Reshaping a nanobody against a bacterial DUF3781 protein

The target, a bacterial DUF3781 domain-containing protein: MNEALKVSITKGFKNTLLGFVRIRKNLDVTHFSDIETEAFIEEILLSTPLEDIETKGKNHYFRCVEKNAILTVNAHRLTIITAKTINNSLRTKKVT

The starting nanobody: EVQLAESGGGLVEPGGSLRLSCAASGRTFSDLGFGWGRQAPGKQRELVATIFPLGRTHYVDSVKGRFTISRDNAKNTVYLQMNSLKPEDTAVYYCNAWGRGLGGARYDSWGQGTQVTVSS

Folding the sequences together gives this model.
């Protein structure tokens, strides 16, 4: 993992509209629009330090302490497979 | 979809400065991310500066502190301010735009390029 790959993933990740609904629910930002959801995902991916990105098997795990989120990205398809908070919902509610 | 027109390239001495412009048309500017890539002869194009829709920027280490990407939503224009230029910055510079296309598909578009030459 290097900065160029991180930026490439941030620009090129893919998801469906139903995937965005699931991501909003899991990150407790259900009031976000699709554009806001996309921008929030970009912020999480880009602000995750390289040392906090783990590549295991076919997946990249972005552990973003700053945004209280873990995003799992499939390395081949660049899809967001899972999203969850690192901590409880209090941090995600303050993001809105 | 999005048409990109770069300008501002030229010949400059080492240590000099240059400002590139990229006029974007055809789509709502504020929904897009933008970037600048460069390609030196015999090398692959590398993305050196990026600005995301909400304004966050990112730079590769070789230009960090010397280059600044910015956007003017009122003018539908993206800029690259290049300071402290070095001979290794010599390349064709391409404007990049990305975002969602019609129907929600993502797209990635590049301009035709502007030559920057840094030589004594």
């Amino acid at each position: 993992m290097n900065e160029a790959l991180k930026v490439s993933i941030t620009k090129g990740f893919k998801n469906t509209l139903l995937g965005f609904v699931r991501i909003r629910k899991n990150l407790d930002v259900t009031h976000f629009s699709d554009i806001e959801t996309e921008a929030f995902i970009e912020e999480i991916l880009l602000s995750t330090p390289l040392e906090d990105i783990e590549t295991k098997g076919k997946n990249h795990y972005f552990r973003c302490v700053e945004k209280n989120a873990i995003l799992t990205v499939n390395a081949h398809r660049l899809t967001i497979i899972t999203a969850k908070t690192i901590n409880n919902s209090l941090r995600t509610k303050k993001v809105t | 979809e999005v048409q990109l027109a770069e300008s501002g390239g030229g010949l400059v001495e080492p240590g000099g400065s240059l400002r590139l412009s990229c006029a974007a048309s055809g789509r709502t500017f504020s929904d897009l991310g933008f970037g600048w890539g460069r390609q030196a002869p015999g090398k692959q194009r590398e993305l050196v500066a990026t600005i995301f829709p909400l304004g966050r920027t990112h730079y590769v280490d070789s230009v960090k502190g010397r280059f600044t990407i910015s956007r003017d939503n009122a003018k539908n224009t993206v800029y690259l301010q290049m300071n402290s230029l070095k001979p290794e910055d010599t390349a064709v510079y391409y404007c990049n735009a990305w975002g969602r296309g019609l129907g929600g598909a993502r797209y990635d578009s590049w301009g035709q390029g502007t030559q920057v030459t840094v030589s004594s």

The site is mostly helical. Target Glu38, Glu42 and Glu43 form an acidic stretch, with nonpolar Ile35, Ala39 and Leu46 alongside. Glu3, Val7, Thr10 and Lys11 make another helical stretch, leading to a loop at Phe13 to Asn15. The nanobody, numbered sequentially along its chain, meets this surface mainly through its CDR2 and CDR3 loops. All structures and binding effects here are computational predictions, with no experimental measurements behind them.

Problem: Is the variant with binder phenylalanine 52 to tyrosine and arginine 100 to tryptophan predicted to be the better binder?

Solution: No, it is predicted to be far worse than the starting design, and cannot be placed reliably. Binder Phe52, in CDR2, had rested against target Thr10, Glu42 and Leu46, while Arg100, in CDR3, formed a salt bridge with Glu38. Losing that charge is a plausible cause, but the added hydroxyl could also matter.

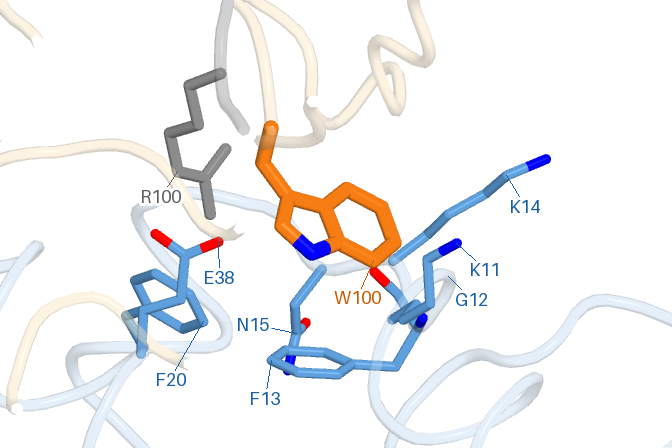
Arginine 100 to tryptophan, overlaid on the earlier pose near target Lys11, Phe13 and Glu38, with the old side chain gray, the new one orange and target residues blue. Dashes in these pictures mark polar contacts in a single prediction; the discussion ignores those that don't recur across predictions.

Problem: With binder phenylalanine 52 to aspartate and arginine 106 to tyrosine, is the nanobody expected to hold on as well as before?

Solution: No, its predicted hold is far weaker, and its position is uncertain. Aspartate would put negative charge near target Glu42. Tyrosine cannot reproduce the salt bridge to Glu38 made by CDR3's Arg106, which also hydrogen bonded to the target's Lys11 backbone. Either substitution could be responsible.

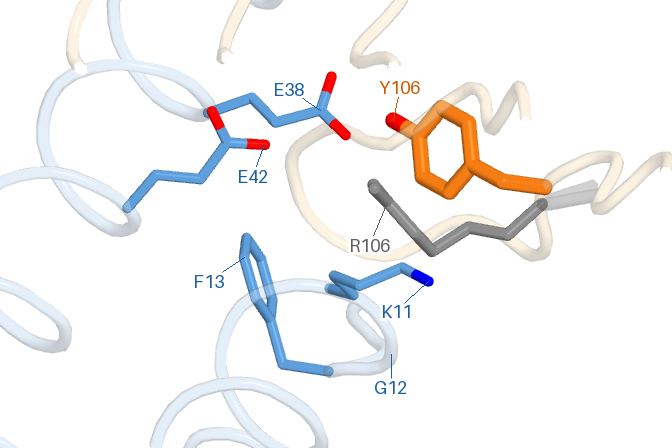
Arginine 106 to tyrosine, overlaid on the earlier pose near target Lys11, Gly12 and Glu38.

Problem: How would binder leucine 54 to glutamate change engagement with the target?

Solution: It weakens predicted engagement. Leu54, in CDR2, had touched target Ala39, and the variant has no dependable placement. Ala39 lies amid the target's glutamates, so another acid is probably unwelcome.

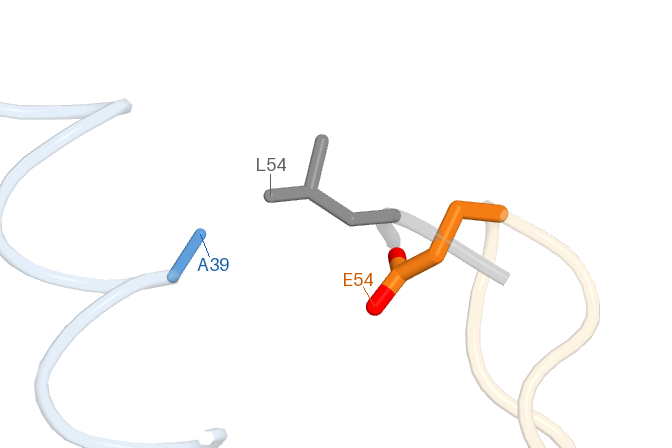
Leucine 54 to glutamate beside target Ala39.

Problem: Is binder arginine 106 to lysine harmful or helpful?

Solution: Neither, the prediction suggests. Lysine touches target Gly12, giving up the arginine's bonds to Glu38 and the Lys11 backbone. Meanwhile binder Arg100 gains a hydrogen bond to that backbone and a salt bridge with Glu42, which may compensate, while Leu54 and Arg56 lose some packing. The starting design stays the best so far.

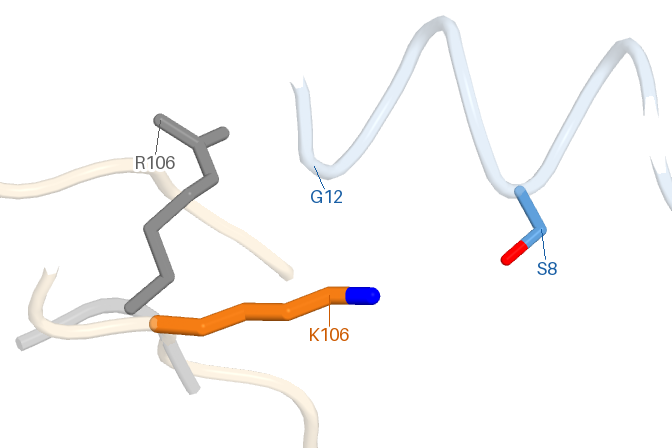
Arginine 106 to lysine near target Ser8 and Gly12, with the old binder overlaid on the new pose.

Problem: Does binder tryptophan 98 to glutamate, with arginine 106 to tryptophan, give a better predicted binder?

Solution: No, a far worse one, with no trustworthy pose. Trp98, in CDR3, had lain against target Lys11. Glutamate might seem a natural partner for lysine, but it removes a ring that can cover the lysine's hydrocarbon stem. Position 106 loses its positive charge too, so the blame cannot be assigned.

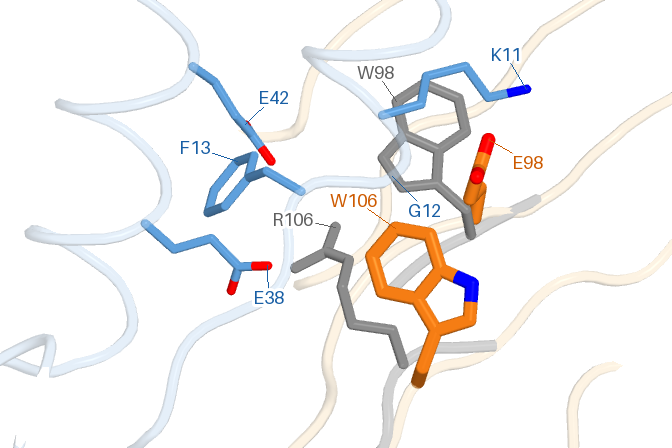
Tryptophan 98 to glutamate and arginine 106 to tryptophan, overlaid on the earlier pose near target Lys11, Glu38 and Glu42.

Problem: After binder aspartate 31 to proline and asparagine 96 to glycine, is the modelled grip as good as before?

Solution: No, it is predicted to be weaker, and the pose is unresolved. Asp31, in CDR1, only grazed target Ile35, whereas Asn96, in CDR3, hydrogen bonded to Lys11. Glycine cannot make that side-chain bond, though proline could also be distorting CDR1.

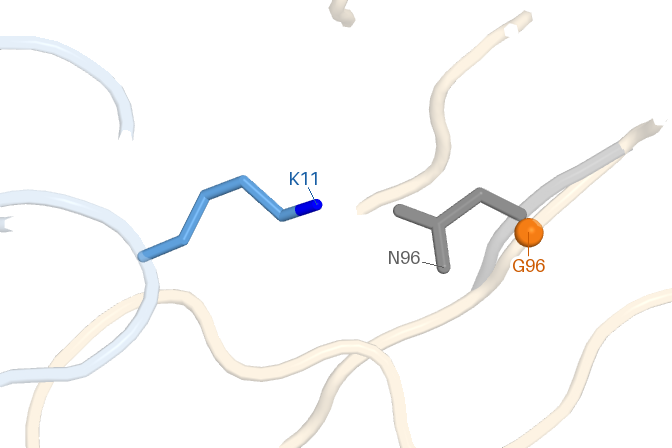
Asparagine 96 to glycine, overlaid on the earlier pose beside target Lys11.

Problem: What does binder asparagine 96 to tyrosine do to engagement?

Solution: Predicted engagement weakens, and the variant finds no clear seat on the target. Tyrosine can hydrogen bond, but its hydroxyl sits much farther out than asparagine's amide. Together with the glycine variant, this suggests that target Lys11 prefers a compact polar partner here.

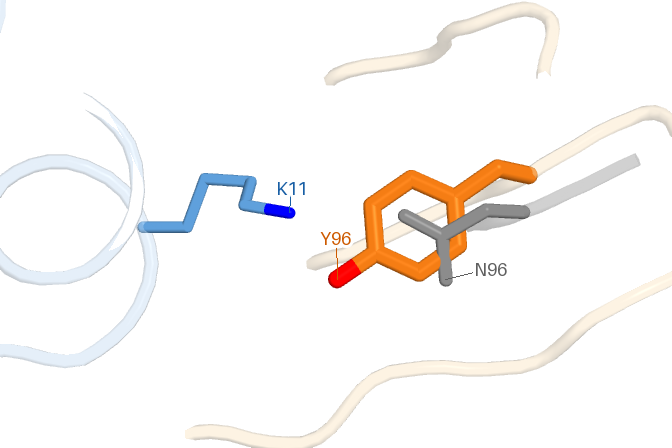
Asparagine 96 to tyrosine beside target Lys11.

Problem: Does binder phenylalanine 52 to lysine help or harm?

Solution: It does large predicted harm, leaving the pose uncertain. Although target Glu42 offers an opposite charge, Phe52 also covered Thr10 and Leu46. A flexible, charged chain probably fills that space poorly compared with a flat, nonpolar ring.

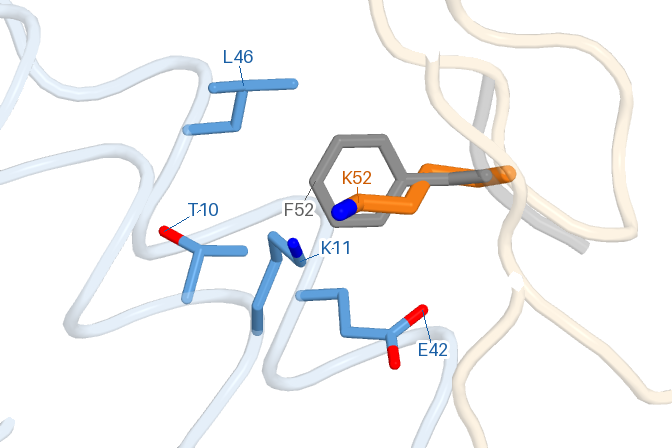
Phenylalanine 52 to lysine, overlaid on the earlier pose among target Thr10, Lys11, Glu42 and Leu46.

Problem: Is the binder tryptophan 98 to phenylalanine variant predicted to bind better?

Solution: Yes, and it becomes the best design so far. The smaller ring still lies against target Lys11, but the pose shifts. Binder Phe52 now reaches Lys11, Leu54 reaches Ile35, and Arg100 hydrogen bonds to the Thr10 backbone, while Arg106 loses its bonds to Lys11 and Glu38. Less bulk may let the surfaces settle together more comfortably. Later variants carry Phe98.

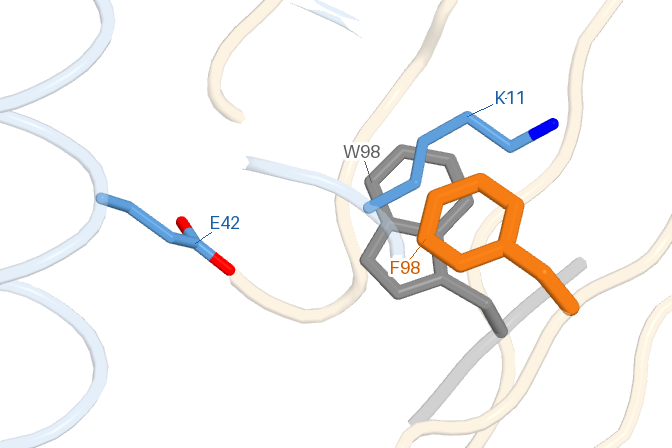
Tryptophan 98 to phenylalanine near target Lys11 and Glu42.

Problem: With binder leucine 54 to phenylalanine and aspartate 108 to glycine, is the predicted hold maintained?

Solution: No, it falls far below the best design so far, with no reliable pose. Leu54 had fitted against target Ile35 and Ala39, and Asp108, in CDR3, had a salt bridge with Lys11. The ring may crowd the helix, or glycine may loosen the loop as it removes the charge.

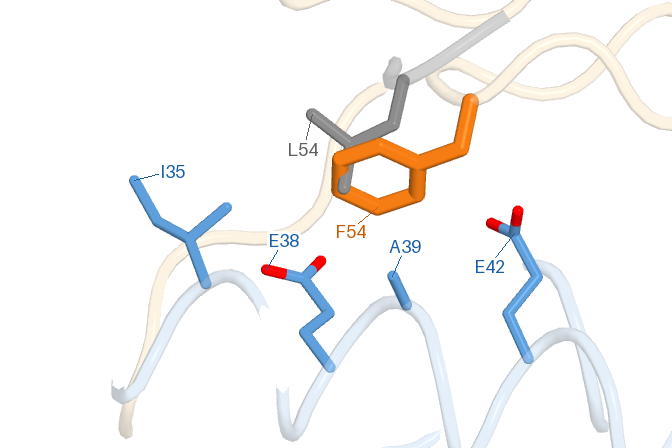
Leucine 54 to phenylalanine near target Ile35, Glu38, Ala39 and Glu42.

Problem: How does binder arginine 100 to aspartate affect engagement?

Solution: Predicted engagement drops sharply, and the binder cannot be placed with confidence. In the best design so far, Arg100 forms salt bridges with target Glu38 and Glu42, hydrogen bonds to the Thr10 and Lys11 backbone, and leans on Phe13. Aspartate is short, cannot donate those hydrogen bonds, and presumably repels the glutamates.

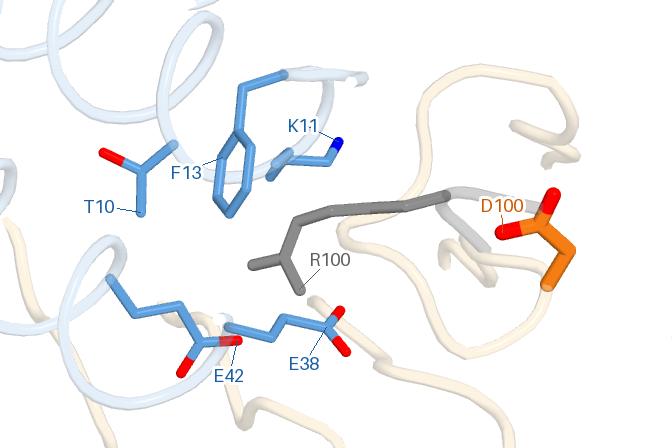
Arginine 100 to aspartate, overlaid on the earlier pose among target Thr10, Lys11, Phe13, Glu38 and Glu42.

Problem: With Phe98 in place, is binder leucine 54 to glutamate harmful or helpful?

Solution: Very harmful, by prediction, and again no pose is dependable. Leucine here contacts target Ile35 as well as Ala39. Setting an acid against those nonpolar residues, close to Glu42, is the likely trouble.

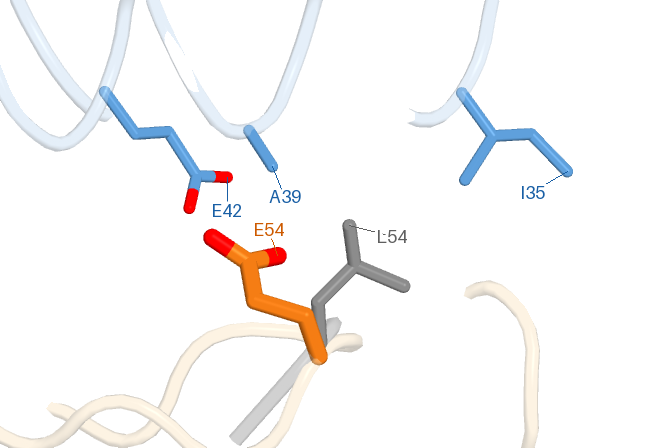
Leucine 54 to glutamate, overlaid on the earlier pose near target Ile35, Ala39 and Glu42.

Problem: Is a variant with binder histidine 58 to aspartate and asparagine 96 to tryptophan predicted to be better?

Solution: No, far worse, with its placement in doubt. His58, in CDR2, had hydrogen bonded to target Glu3 and nestled against Val7 and Leu46. Aspartate would face Glu3 with a like charge, while tryptophan replaces Lys11's small polar partner with a bulky ring. Both are plausible causes.

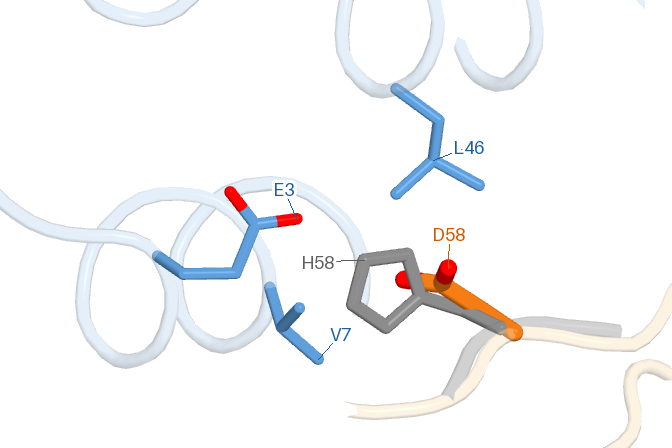
Histidine 58 to aspartate, overlaid on the earlier pose near target Glu3, Val7 and Leu46.

Problem: After binder glycine 101 to phenylalanine, is the nanobody expected to hold on equally well?

Solution: No, its predicted hold is weaker. Neither residue at this CDR3 position makes lasting contact with the target. Yet binder Arg100 loses its packing against target Glu42, and Asp108 its salt bridge with Lys11. The effect looks indirect, perhaps because the loop relies on glycine's flexibility.

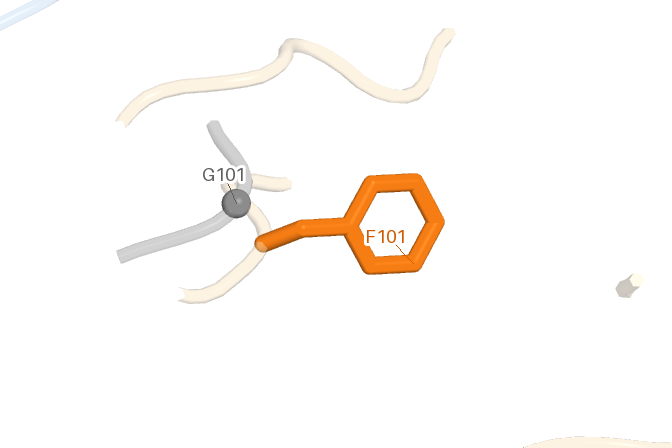
Glycine 101 to phenylalanine, with no target residue near enough to draw.

Problem: How would binder phenylalanine 52 to tryptophan alter engagement?

Solution: Predicted engagement is about unchanged. Tryptophan covers the same target residues, Thr10, Lys11, Glu42 and Leu46, so a larger aromatic ring seems tolerable. Elsewhere some packing is lost, including binder Leu54 against target Ile35, and binder Arg56 approaches the like-charged target Lys67. The best design so far keeps Phe52.

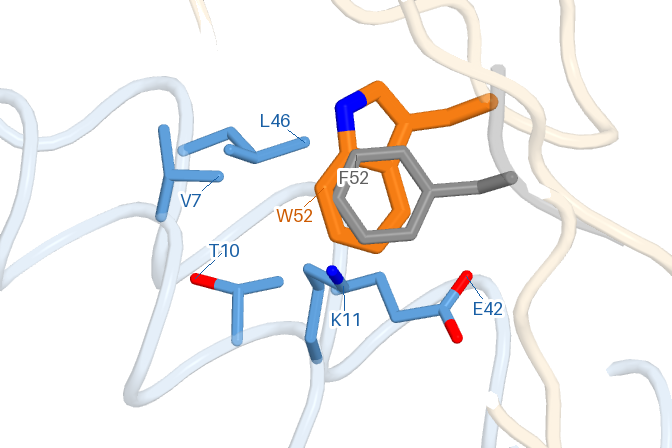
Phenylalanine 52 to tryptophan among target Val7, Thr10, Lys11, Glu42 and Leu46.

Problem: Is binder leucine 54 to glycine, with arginine 56 to glycine, harmful or helpful?

Solution: Apparently neither, in the prediction. Leu54's contacts with target Ile35 and Ala39 go, as do Arg56's packing against Leu46 and salt bridge with Glu43. The Gly54 backbone hydrogen bonds to Glu42 instead, perhaps offsetting the loss. These CDR2 side chains seem dispensable as a pair, but the glycines are not carried forward.

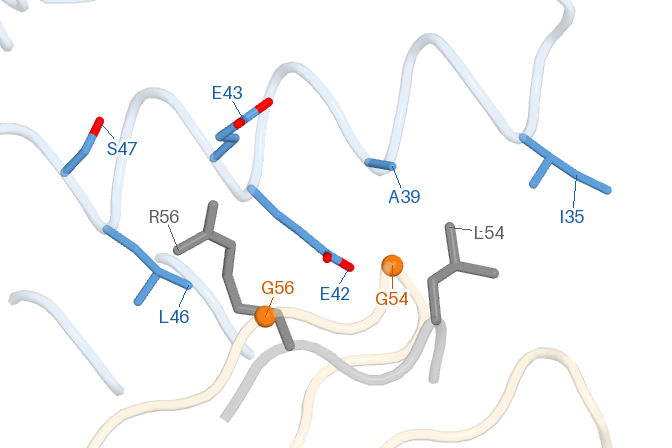
Leucine 54 and arginine 56 to glycine near target Ile35, Ala39, Glu42, Glu43 and Leu46.

Problem: Does binder proline 53 to isoleucine, with aspartate 108 to glutamate, make a better predicted binder?

Solution: Yes, a far better one, and both substitutions join the best design so far. Pro53, in CDR2, only brushed target Glu42, whereas isoleucine presses against Glu38 and Glu42, probably along their hydrocarbon stems. Glu108 gives up the salt bridge with Lys11 and has no lasting target contact. Binder Asp31 now meets Ile35, Thr50 meets Lys11, and Leu54 trades Ile35 for Glu43. The added packing is a tempting explanation, but neither substitution is tested alone.

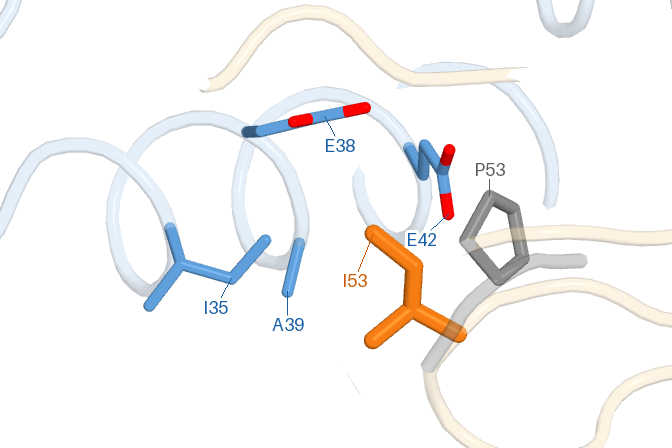
Proline 53 to isoleucine near target Ile35, Glu38, Ala39 and Glu42.

Problem: With binder glycine 33 to asparagine, is the expected grip as good as before?

Solution: No, it is predicted to be far weaker. Gly33, in CDR1, had no steady contact, and asparagine adds a hydrogen bond to target Glu42. But the pose shifts: binder Asp31 leaves Ile35, Thr50 leaves Lys11 and Phe52 leaves Thr10, with new contacts forming at Val7, Glu43 and Leu46. The extra side chain seems to displace a better overall fit.

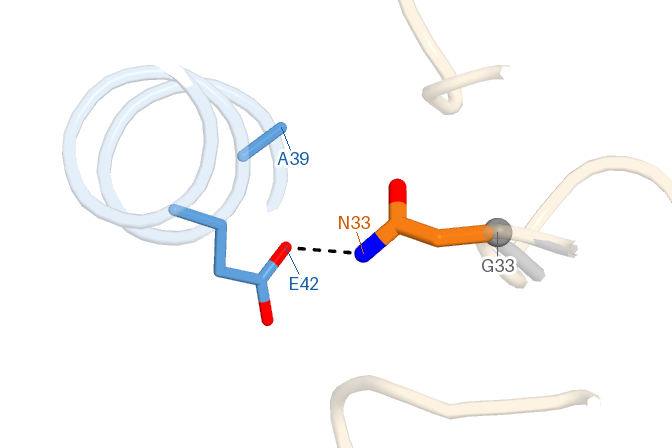
Glycine 33 to asparagine near target Ala39 and Glu42, with the old binder overlaid on the new pose.

Problem: How do binder glycine 33 to asparagine and leucine 54 to glutamate together change engagement?

Solution: They greatly weaken predicted engagement. Asn33 again bonds to target Glu42 in a shifted pose, and binder Phe52 leaves Thr10 and Lys11. Where Leu54 touched Ala39 and Glu43, glutamate sits near Glu43's like charge. That probably hurts, although Asn33 alone already causes a large drop.

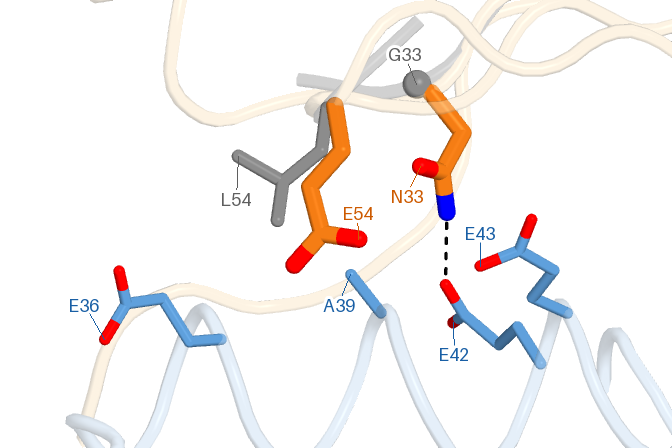
Glycine 33 to asparagine and leucine 54 to glutamate near target Glu36, Ala39, Glu42 and Glu43, with the old binder overlaid on the new pose.

The best design overall carries proline 53 to isoleucine, tryptophan 98 to phenylalanine and aspartate 108 to glutamate. It is predicted to bind far better than the start, with a confidently modelled interface.

Its sequence: EVQLAESGGGLVEPGGSLRLSCAASGRTFSDLGFGWGRQAPGKQRELVATIFILGRTHYVDSVKGRFTISRDNAKNTVYLQMNSLKPEDTAVYYCNAFGRGLGGARYESWGQGTQVTVSS

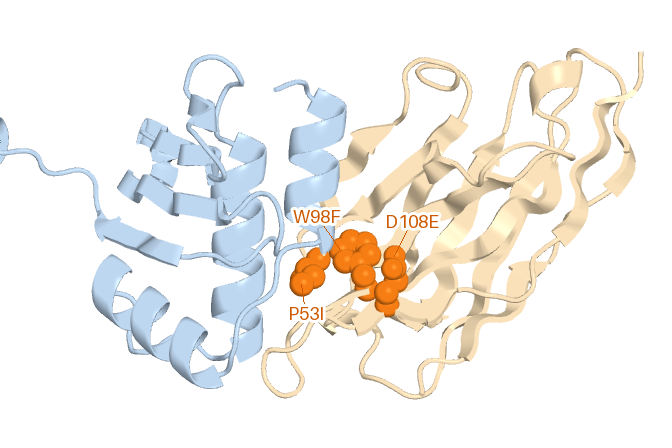
The final complex, with the target pale blue, the binder pale orange and the side chains that differ from the start as orange spheres.

What does this target want? The predictions favor a binder that surrounds target Lys11, with nanobody Leu47, Thr50, Phe52 and Phe98 against it and a compact hydrogen-bond partner, Asn96, alongside. At binder position 98, phenylalanine does better than tryptophan. At 52, either ring serves to span target Thr10, Glu42 and Leu46.

They also favor arginine at binder position 100, linking target Glu38 and Glu42 to the backbone around Lys11. Arginine or lysine is accepted at 106, and His58 stays against target Glu3 and Val7. Nonpolar Ile53 against the glutamates belongs to the best design, though its benefit cannot be separated from that of Glu108.

The predictions argue against acids at binder positions 54 and 100, which face the acidic helix, and against charge at 52 or bulky rings at 96. They favor keeping glycine at 33 and 101, where an added side chain appears to disturb contacts elsewhere.